# Fitting a minibinder to a bacterial abortive phage infection protein

The binder covers a surface of the abortive phage infection protein made largely of loops, where acidic and nonpolar side chains lie among exposed backbone groups. Every structure and outcome here is computed, and none is measured.

Target sequence: MKHIDKIQEVLEQNNGVITASQVTAANIPRHYLKKMMDMKLLVKLDRGIYSKPEIWEDEMYILQYKYSRGIFSHETALYIHGLTDRTPLKYVMTFPYGYHVKSLKQENVIIRKSVQDLYELGLTTGISPCGNPIRLYDVERTLCDIVKGNNTCDIQIVNQAMKQYAKMPGKNIPKLFDYAGKIRVKPKILNYMEVLL

Starting binder, 72 residues: MLLEIIRKIMRLAEDPDPERGAREVVQDIKRLRASHSPEQYEHERRMLKRMAKRLAYRQPRAADILMDRLNQ

Computed backbone of the complex, before any changes:
């Protein structure tokens, strides 16, 4: 099988995206990426990240490839869950404490940290604006994150998100308070829910 | 809302009358600009420009219509 055919198989399996690391892991010489760009079969999205030219450029999906241990959180998760009208100006991603986040030159990403015991609490899958699967925290974890100490969102965003949550038919109040206890924001969450419920 | 505009642009790729569809999206972009802060619109504009560039691979005239608006 030709190396180009192998790259095209990876593209189909990864929603039209491929990394230089994936090409190397498949034992394909990296110069095939440049060859395919010259043939107009690929475009470069970022250092070491390529896509088919006709697919949508999905920043959130690309960021997951770039930051594989990052989980979309805070304002970004609120937006994906429909709990805010504001398009986030930067994507927020949460990493485990002690994890080395290699690239700090990404100006569109805010890095948050979570203690290991809480890093996977509320982890779920959602859909990016371009229709691709993304990892993010669920609604209840997100509400706790946005009121946590130094990582607090704009108060107008928090208030809107809490009001919208109180109206959600699928809200899970016991889960919210369980998470709030674990994240140590239970008094703040209780104050909102006593007023809104 | 930006998400609805994004979805409309994605539908233009297979639209039987993509230039008409693009003109409708232009009106949505005008409303977005009018209802959002300049900083928020500038961020949204950059996202929409990337979408229009990819649309050009399937619908180049529709993409030109969008880019003309987004470059204003």
């Amino acid at each position: 099988m030709k190396h180009i055919d192998k790259i095209q198989e990876v593209l189909e399996q990864n929603n039209g995206v491929i990394t230089a690391s994936q090409v190397t892991a498949a034992n394909i010489p990296r110069h095939y990426l440049k060859k395919m760009m010259d043939m107009k079969l690929l475009v470069k999205l970022d250092r070491g990240i390529y896509s088919k030219p006709e697919i949508w450029e999905d920043e959130m999906y690309i960021l997951q490839y770039k930051y594989s241990r990052g989980i979309f959180s805070h304002e970004t998760a609120l937006y994906i869950h429909g709990l805010t009208d504001r398009t986030p100006l930067k994507y927020v991603m949460t990493f485990p404490y002690g994890y080395h986040v290699k690239s700090l030159k990404q100006e569109n990403v805010i890095i948050r940290k979570s203690v290991q015991d809480l890093y996977e609490l509320g982890l779920t899958t959602g859909i990016s604006p371009c229709g691709n699967p993304i990892r993010l925290y669920d609604v209840e974890r997100t509400l706790c994150d946005i009121v946590k100490g130094n990582n607090t969102c704009d108060i107008q965003i928090v208030n809107q998100a809490m009001k919208q949550y109180a109206k959600m038919p699928g809200k899970n109040i016991p889960k919210l308070f369980d998470y709030a206890g674990k994240i140590r924001v239970k008094p703040k969450i209780l104050n909102y829910m006593e007023v809104l419920l | 809302m930006l998400l609805e505009i994004i979805r409309k642009i994605m539908r233009l790729a297979e639209d039987p009358d993509p230039e008409r569809g693009a003109r409708e999206v232009v009106q949505d972009i005008k409303r977005l600009r009018a209802s959002h802060s300049p900083e928020q619109y500038e961020h949204e504009r950059r996202m929409l420009k990337r979408m229009a560039k990819r649309l050009a691979y399937r619908q180049p005239r529709a993409a030109d219509i969008l880019m003309d608006r987004l470059n204003q």

The binder meets this surface mainly through helices 1 and 3. Each variant carries binder mutations and is compared with the baseline, the best design so far, which changes only when a variant beats it.

## Around target Trp56

Q: Ala13 in helix 1 grazes target Trp56, and Tyr57 in helix 3 rests on target Pro53 and Glu54. What is the expected effect of A13F+Y57W on binding?

A: It is expected to diminish binding. Phe13 reaches Trp56 and Trp57 keeps the tyrosine's partners, but binder Arg50 stops packing against target Glu57. The larger rings may shift the fit.

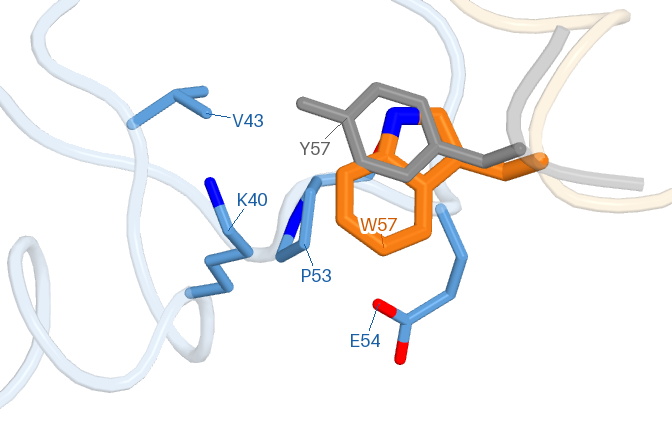
Y57W beside target Pro53 and Glu54, with the old side chain gray, the new one orange and target residues blue. These views use one predicted model apiece and draw its polar contacts as dashes; the text counts only contacts that most of the models share.

Q: Ile6 touches target Pro129, Arg50 forms a salt bridge with target Glu59, and Leu55 lies against target Trp56. Does I6V+R50M+L55P make the binder stick better?

A: No, predicted binding is far worse, and no reliable pose emerges. Proline probably disrupts helix 3, and methionine cannot keep the salt bridge.

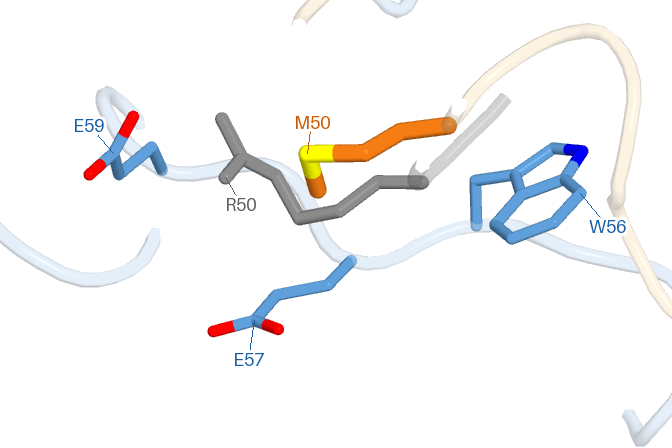
R50M near target Trp56, Glu57 and Glu59.

Q: Glu44 hydrogen-bonds to target Thr87, and Arg54 to target Ser51 and the backbone of Lys52 and Ile55. Should E44K+R54L be considered a downgrade?

A: Yes, a large predicted downgrade, with the binder's placement uncertain. Leucine's side chain cannot hydrogen-bond, and the charge reversal at 44 may add to the cost.

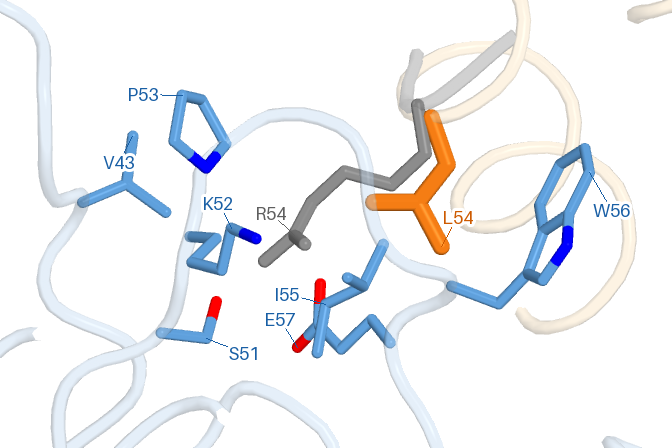
R54L laid onto the earlier pose, near target Ser51, Lys52, Ile55 and Trp56.

## Helix 3 along the acidic patch

Q: Loop residue His36 has no steady partner, His43 bonds to the backbone of target Pro88, and Arg50 pairs with target Glu59. Is H36R+H43R+R50K a better binder than the baseline?

A: Yes, it is predicted to be better, and all three mutations carry forward. Arg36 bonds to the backbone of target Asp85. Arg43 pairs with target Glu59 and bonds to target Tyr91 and the Leu89 backbone, while Lys50 bridges target Glu57 and Glu59. Long, positive side chains seem to suit this acidic surface, though the credit is shared.

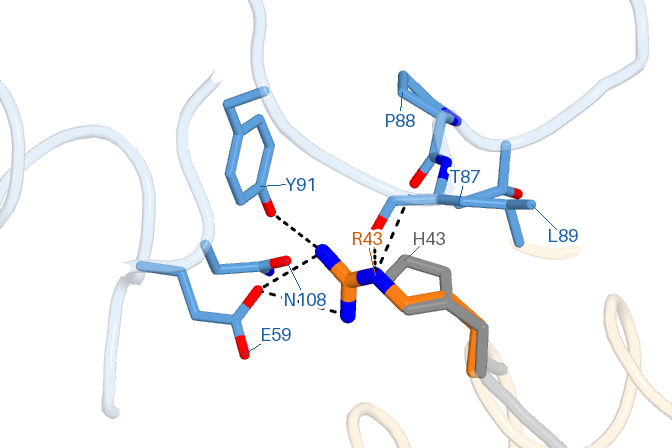
H43R among target Glu59, Pro88, Leu89 and Tyr91.

Q: Ile9 and Met10 touch target Trp56, and Arg43 links target Glu59, Leu89 and Tyr91. Does I9L+M10G+R43V bind less well than the baseline?

A: Yes, far less well in the prediction, which finds no dependable pose. Glycine probably removes packing and loosens helix 1, while valine cannot make arginine's polar links.

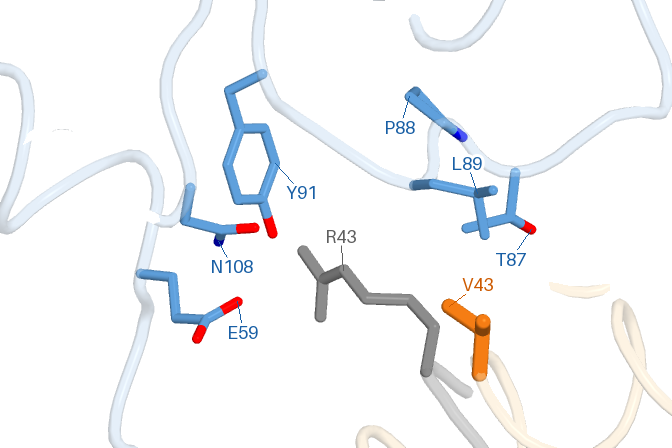
R43V near target Glu59, Leu89 and Tyr91.

Q: Arg54 bonds to the target backbone and pairs with target Glu57, while Leu55 touches target Trp56. Is R54A+L55Y positive, negative or null for affinity?

A: Strongly negative, by prediction, with no trustworthy placement. Alanine gives up arginine's bonds, and tyrosine may crowd the tryptophan.

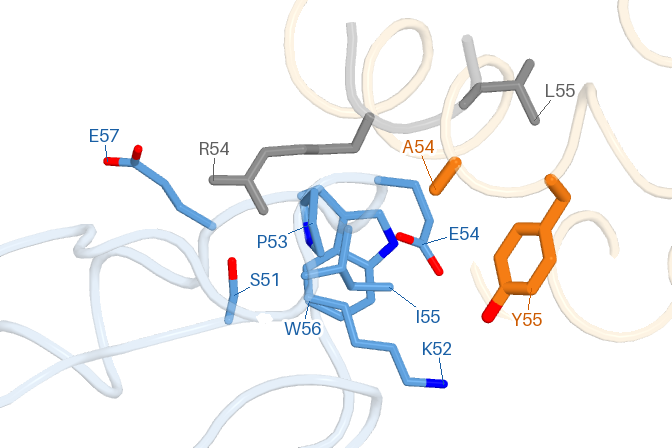
R54A+L55Y beside target Lys52, Ile55, Trp56 and Glu57.

Q: Glu44 bonds to target Thr87, and Arg54 holds target Lys52, Ile55 and Glu57. What should E44A+R54K do to binding?

A: It is expected to weaken it. Ala44 only brushes Thr87. Lys54 bonds to the backbone of target Pro53 and Ile55 but lacks the salt bridge, and binder Arg43 and Arg58 lose bonds to the target backbone. Charge alone may not suffice at 54, although E44A could also be responsible.

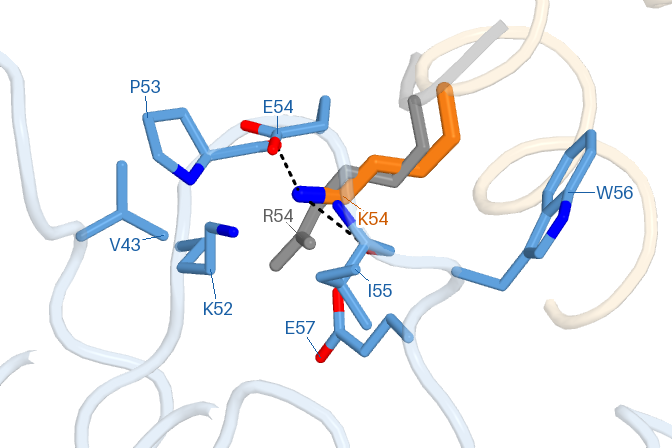
R54K near target Pro53, Ile55, Trp56 and Glu57.

## The start of helix 1 and its neighbours

Q: Leu2 touches target Thr87, Leu3 meets target Tyr79 and Pro129, and Arg43 pairs with target Glu59. Does L2A+L3M+R43H improve binding?

A: No, predicted binding stays roughly where it was. Met3 adds target Ile80 and a backbone bond to Tyr79, while His43 lacks the links to target Glu59 and Tyr91. Gains and losses may cancel, and the baseline stands.

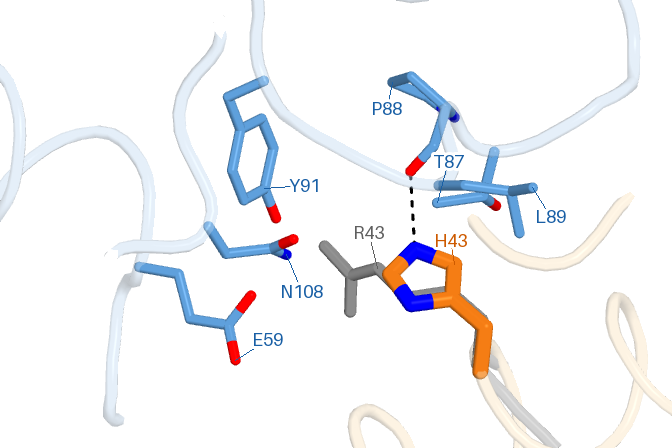
R43H among target Glu59, Thr87, Pro88 and Leu89.

Q: Leu2 rests on target Thr87, while Met47 in helix 3 skims target Glu59, Thr87 and Tyr91. Is L2A+M47Q a downgrade?

A: No, it is a predicted upgrade and becomes the baseline. Ala2 hardly reaches Thr87, Gln47 settles against Glu59, and binder Glu44 gains a bond to the Thr87 backbone. A polar amide may suit these charged surroundings, but neither mutation is tested alone.

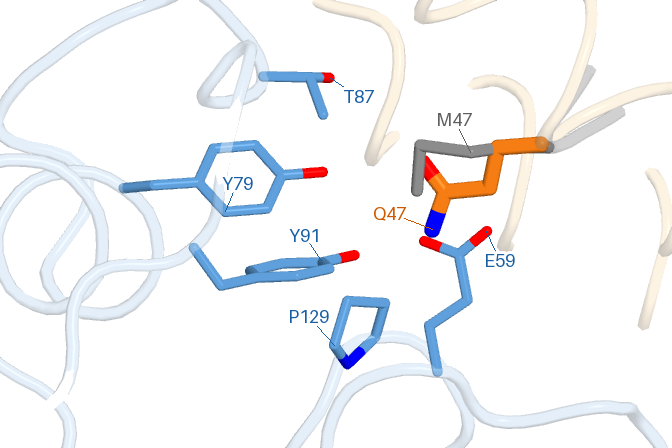
M47Q near target Glu59, Thr87 and Tyr91.

Q: Leu3 contacts target Tyr79 and Pro129, and Leu55 contacts target Trp56. Is L3V+L55F the better binder?

A: No, it is predicted to be on par with the baseline and is not kept. Both replacements retain their partners, and binder Arg7 gains bonds to the backbone of target Ser128 and Pro129. These sites apparently tolerate some variety in nonpolar shape.

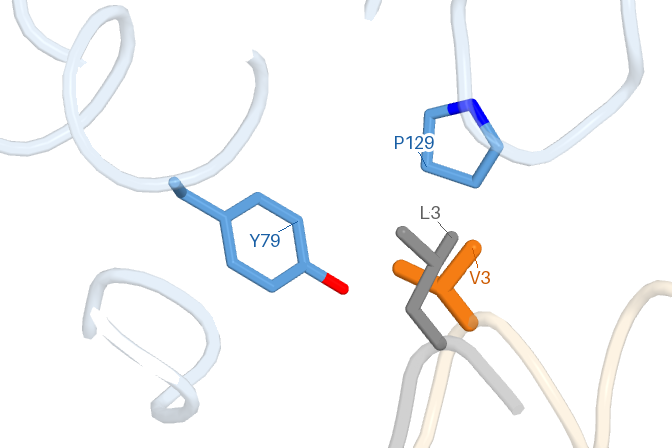
L3V beside target Tyr79 and Pro129.

Q: Met1, just before helix 1, touches target Asp85, and Leu3 sits against target Tyr79 and Pro129. Does M1G+L3M bind less well?

A: No, it is predicted to bind better, and both mutations are kept. Gly1 nearly lets go of Asp85, while Met3 again extends to target Ile80. That reach plausibly helps, though trimming residue 1 may contribute too.

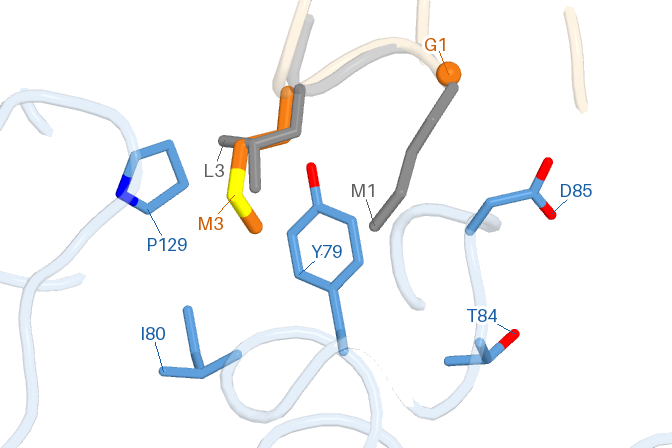
M1G+L3M near target Tyr79, Ile80, Asp85 and Pro129.

## Helix 3 across the target's loops

Q: Met10 touches target Trp56 and Cys130, while Gln40 and Glu44 both bond to target Thr87. How does M10L+Q40W+E44Y rate for affinity?

A: Strongly negative in the prediction, with no convincing pose. Bulky rings probably fit poorly where polar side chains held the loop.

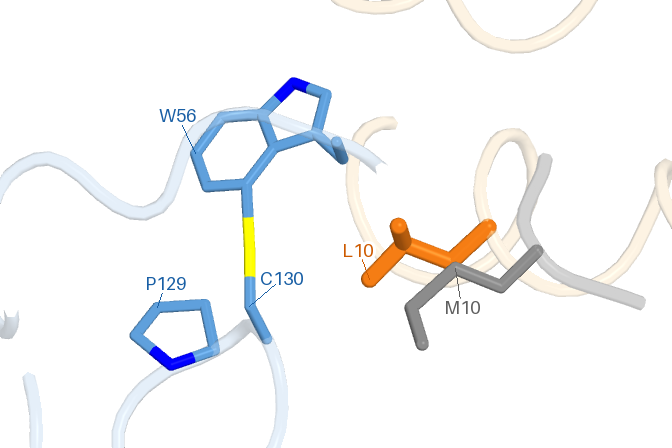
M10L beside target Trp56, Pro129 and Cys130.

Q: Gln40 and Arg58 bond to the target backbone at Thr87 and Glu54 respectively, and Tyr57 covers target Pro53. What effect is expected from Q40T+Y57L+R58Y?

A: Binding is expected to fall sharply, and the pose is uncertain. Losing hydrogen bonds near both ends of helix 3 may unseat it.

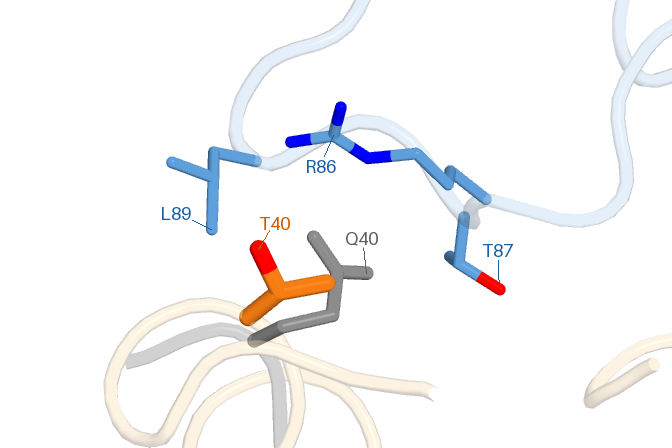
Q40T near target Arg86, Thr87 and Leu89.

Q: Arg43 engages target Glu59, Pro88, Leu89 and Tyr91, and Tyr57 lies on target Pro53 and Glu54. Does R43V+Y57H stick better?

A: No, modelled binding is far worse. His57 adds a bond to the Pro53 backbone, but Val43 merely touches Leu89, and binder Gln47 loses Glu59. The missing polar network is a likely cause, though it is not isolated.

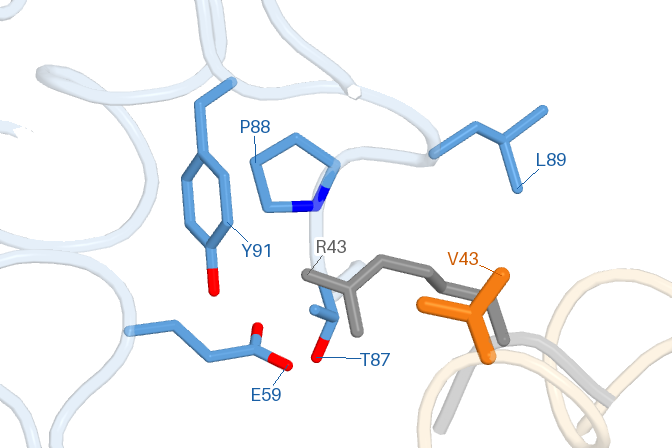
R43V among target Glu59, Pro88, Leu89 and Tyr91.

Q: Met3 reaches target Ile80, Arg43 pairs with target Glu59, and Arg58 bonds to target Glu54. Would M3L+R43H+R58K be a downgrade?

A: Yes, a large one by prediction. Leu3 loses Ile80, His43 loses target Glu59 and Tyr91, and Lys58 finds no lasting partner. Each replacement is shorter, so lost reach may be the common cause.

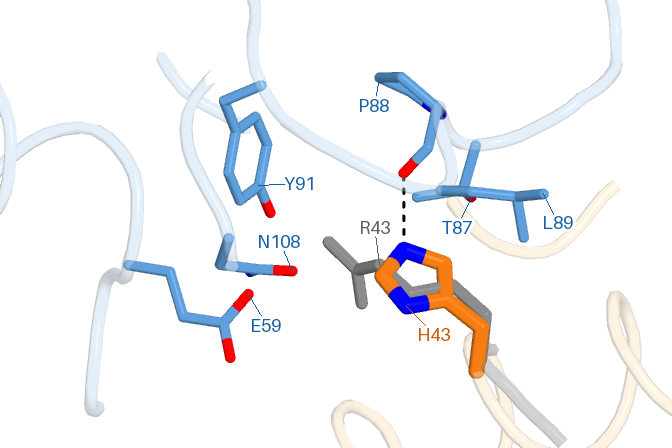
R43H beside target Glu59, Pro88, Leu89 and Tyr91.

Q: Glu39 touches target Leu89, and Arg54 spans the target loop from Lys52 to Glu57. Is E39A+R54M better than the baseline?

A: No, it is predicted to be much poorer and cannot be placed reliably. Methionine offers length without charge or hydrogen-bond donors, suggesting that packing alone is insufficient at 54.

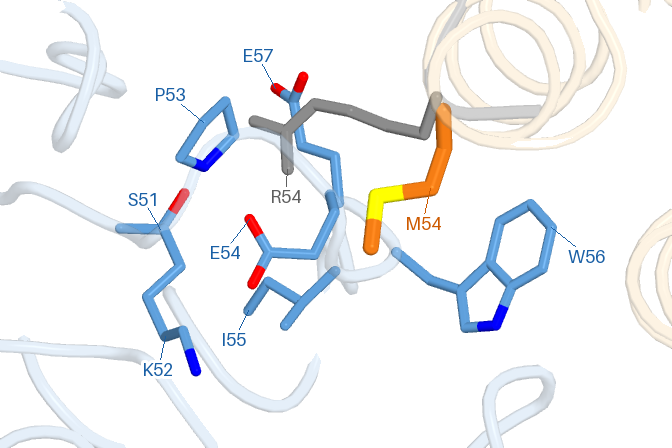
R54M laid onto the earlier pose, near target Lys52, Ile55, Trp56 and Glu57.

Q: Gln40 contacts target Arg86 and Thr87, and Met51 nestles against target Trp56 and Cys130. Does Q40Y+M51E bind less well?

A: Yes, computed binding is far weaker, with no clear pose. Glutamate probably puts a charge on a nonpolar patch, and tyrosine may forfeit glutamine's bond to the target backbone.

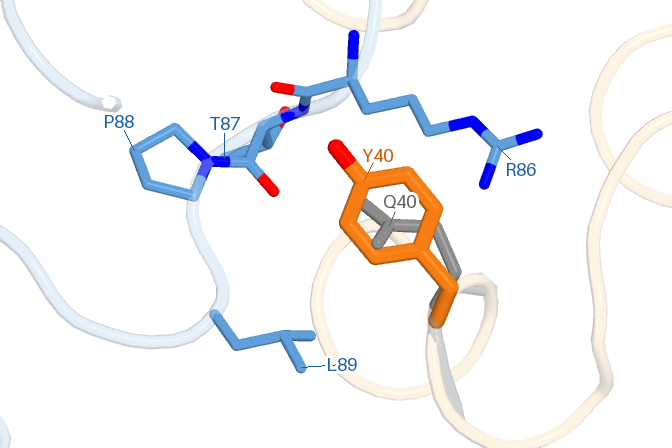
Q40Y laid onto the earlier pose, near target Arg86, Thr87 and Leu89.

Q: Arg43 and Lys50 both pair with target Glu59, and Lys50 also with target Glu57. Is R43H+K50R positive, negative or null for affinity?

A: Negative, according to the prediction. Arg50 keeps only Glu59, while His43 stays on the target's Pro88 loop without reaching Glu59 or Tyr91. Because binder Arg36 remains, this reversal suggests that Arg43 and Lys50, taken together, contribute in their own right.

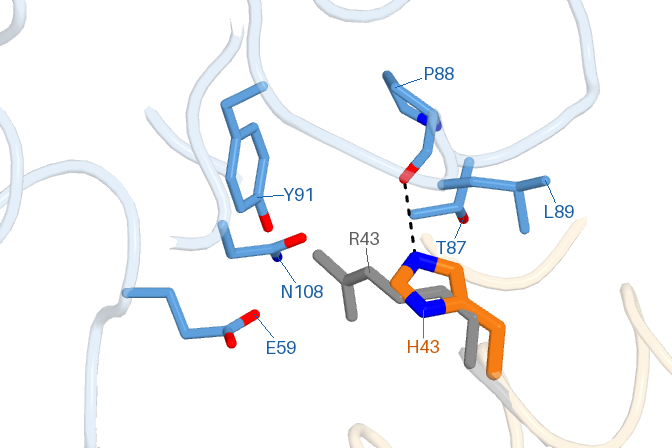
R43H near target Glu59, Thr87, Pro88 and Tyr91.

## The whole interface

The best design carries M1G+L2A+L3M+H36R+H43R+M47Q+R50K. It is predicted to bind far better than the start, with a confidently modelled interface.

Final sequence: GAMEIIRKIMRLAEDPDPERGAREVVQDIKRLRASRSPEQYERERRQLKKMAKRLAYRQPRAADILMDRLNQ

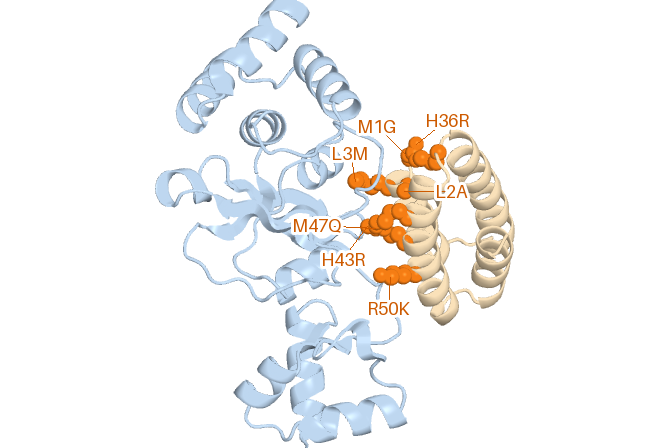
The final complex, with the target pale blue, the binder pale orange and side chains that differ from the start as orange spheres.

The predictions favor positive side chains with the right reach along binder helix 3: Arg43 toward target Glu59 and Tyr91, Lys50 between target Glu57 and Glu59, and Arg54 on the backbone of target Lys52 and Ile55. They also favor polar support, with binder Gln40 and Glu44 at target Thr87, Gln47 at target Glu59, and Arg36 and Arg58 bonding to target backbone at the edges.

Nonpolar packing completes the favored design. Binder Met10, Met51 and Leu55 surround target Trp56, and Met3, preceded by small residues, reaches target Tyr79, Ile80 and Pro129.

Because the mutations come in groups, each position's role is an inference. Within that limit, the predictions argue against replacing Arg43 or Arg54, placing bulky rings at 40 or 44, putting a charge at 51, or introducing proline or glycine within the contacting helices.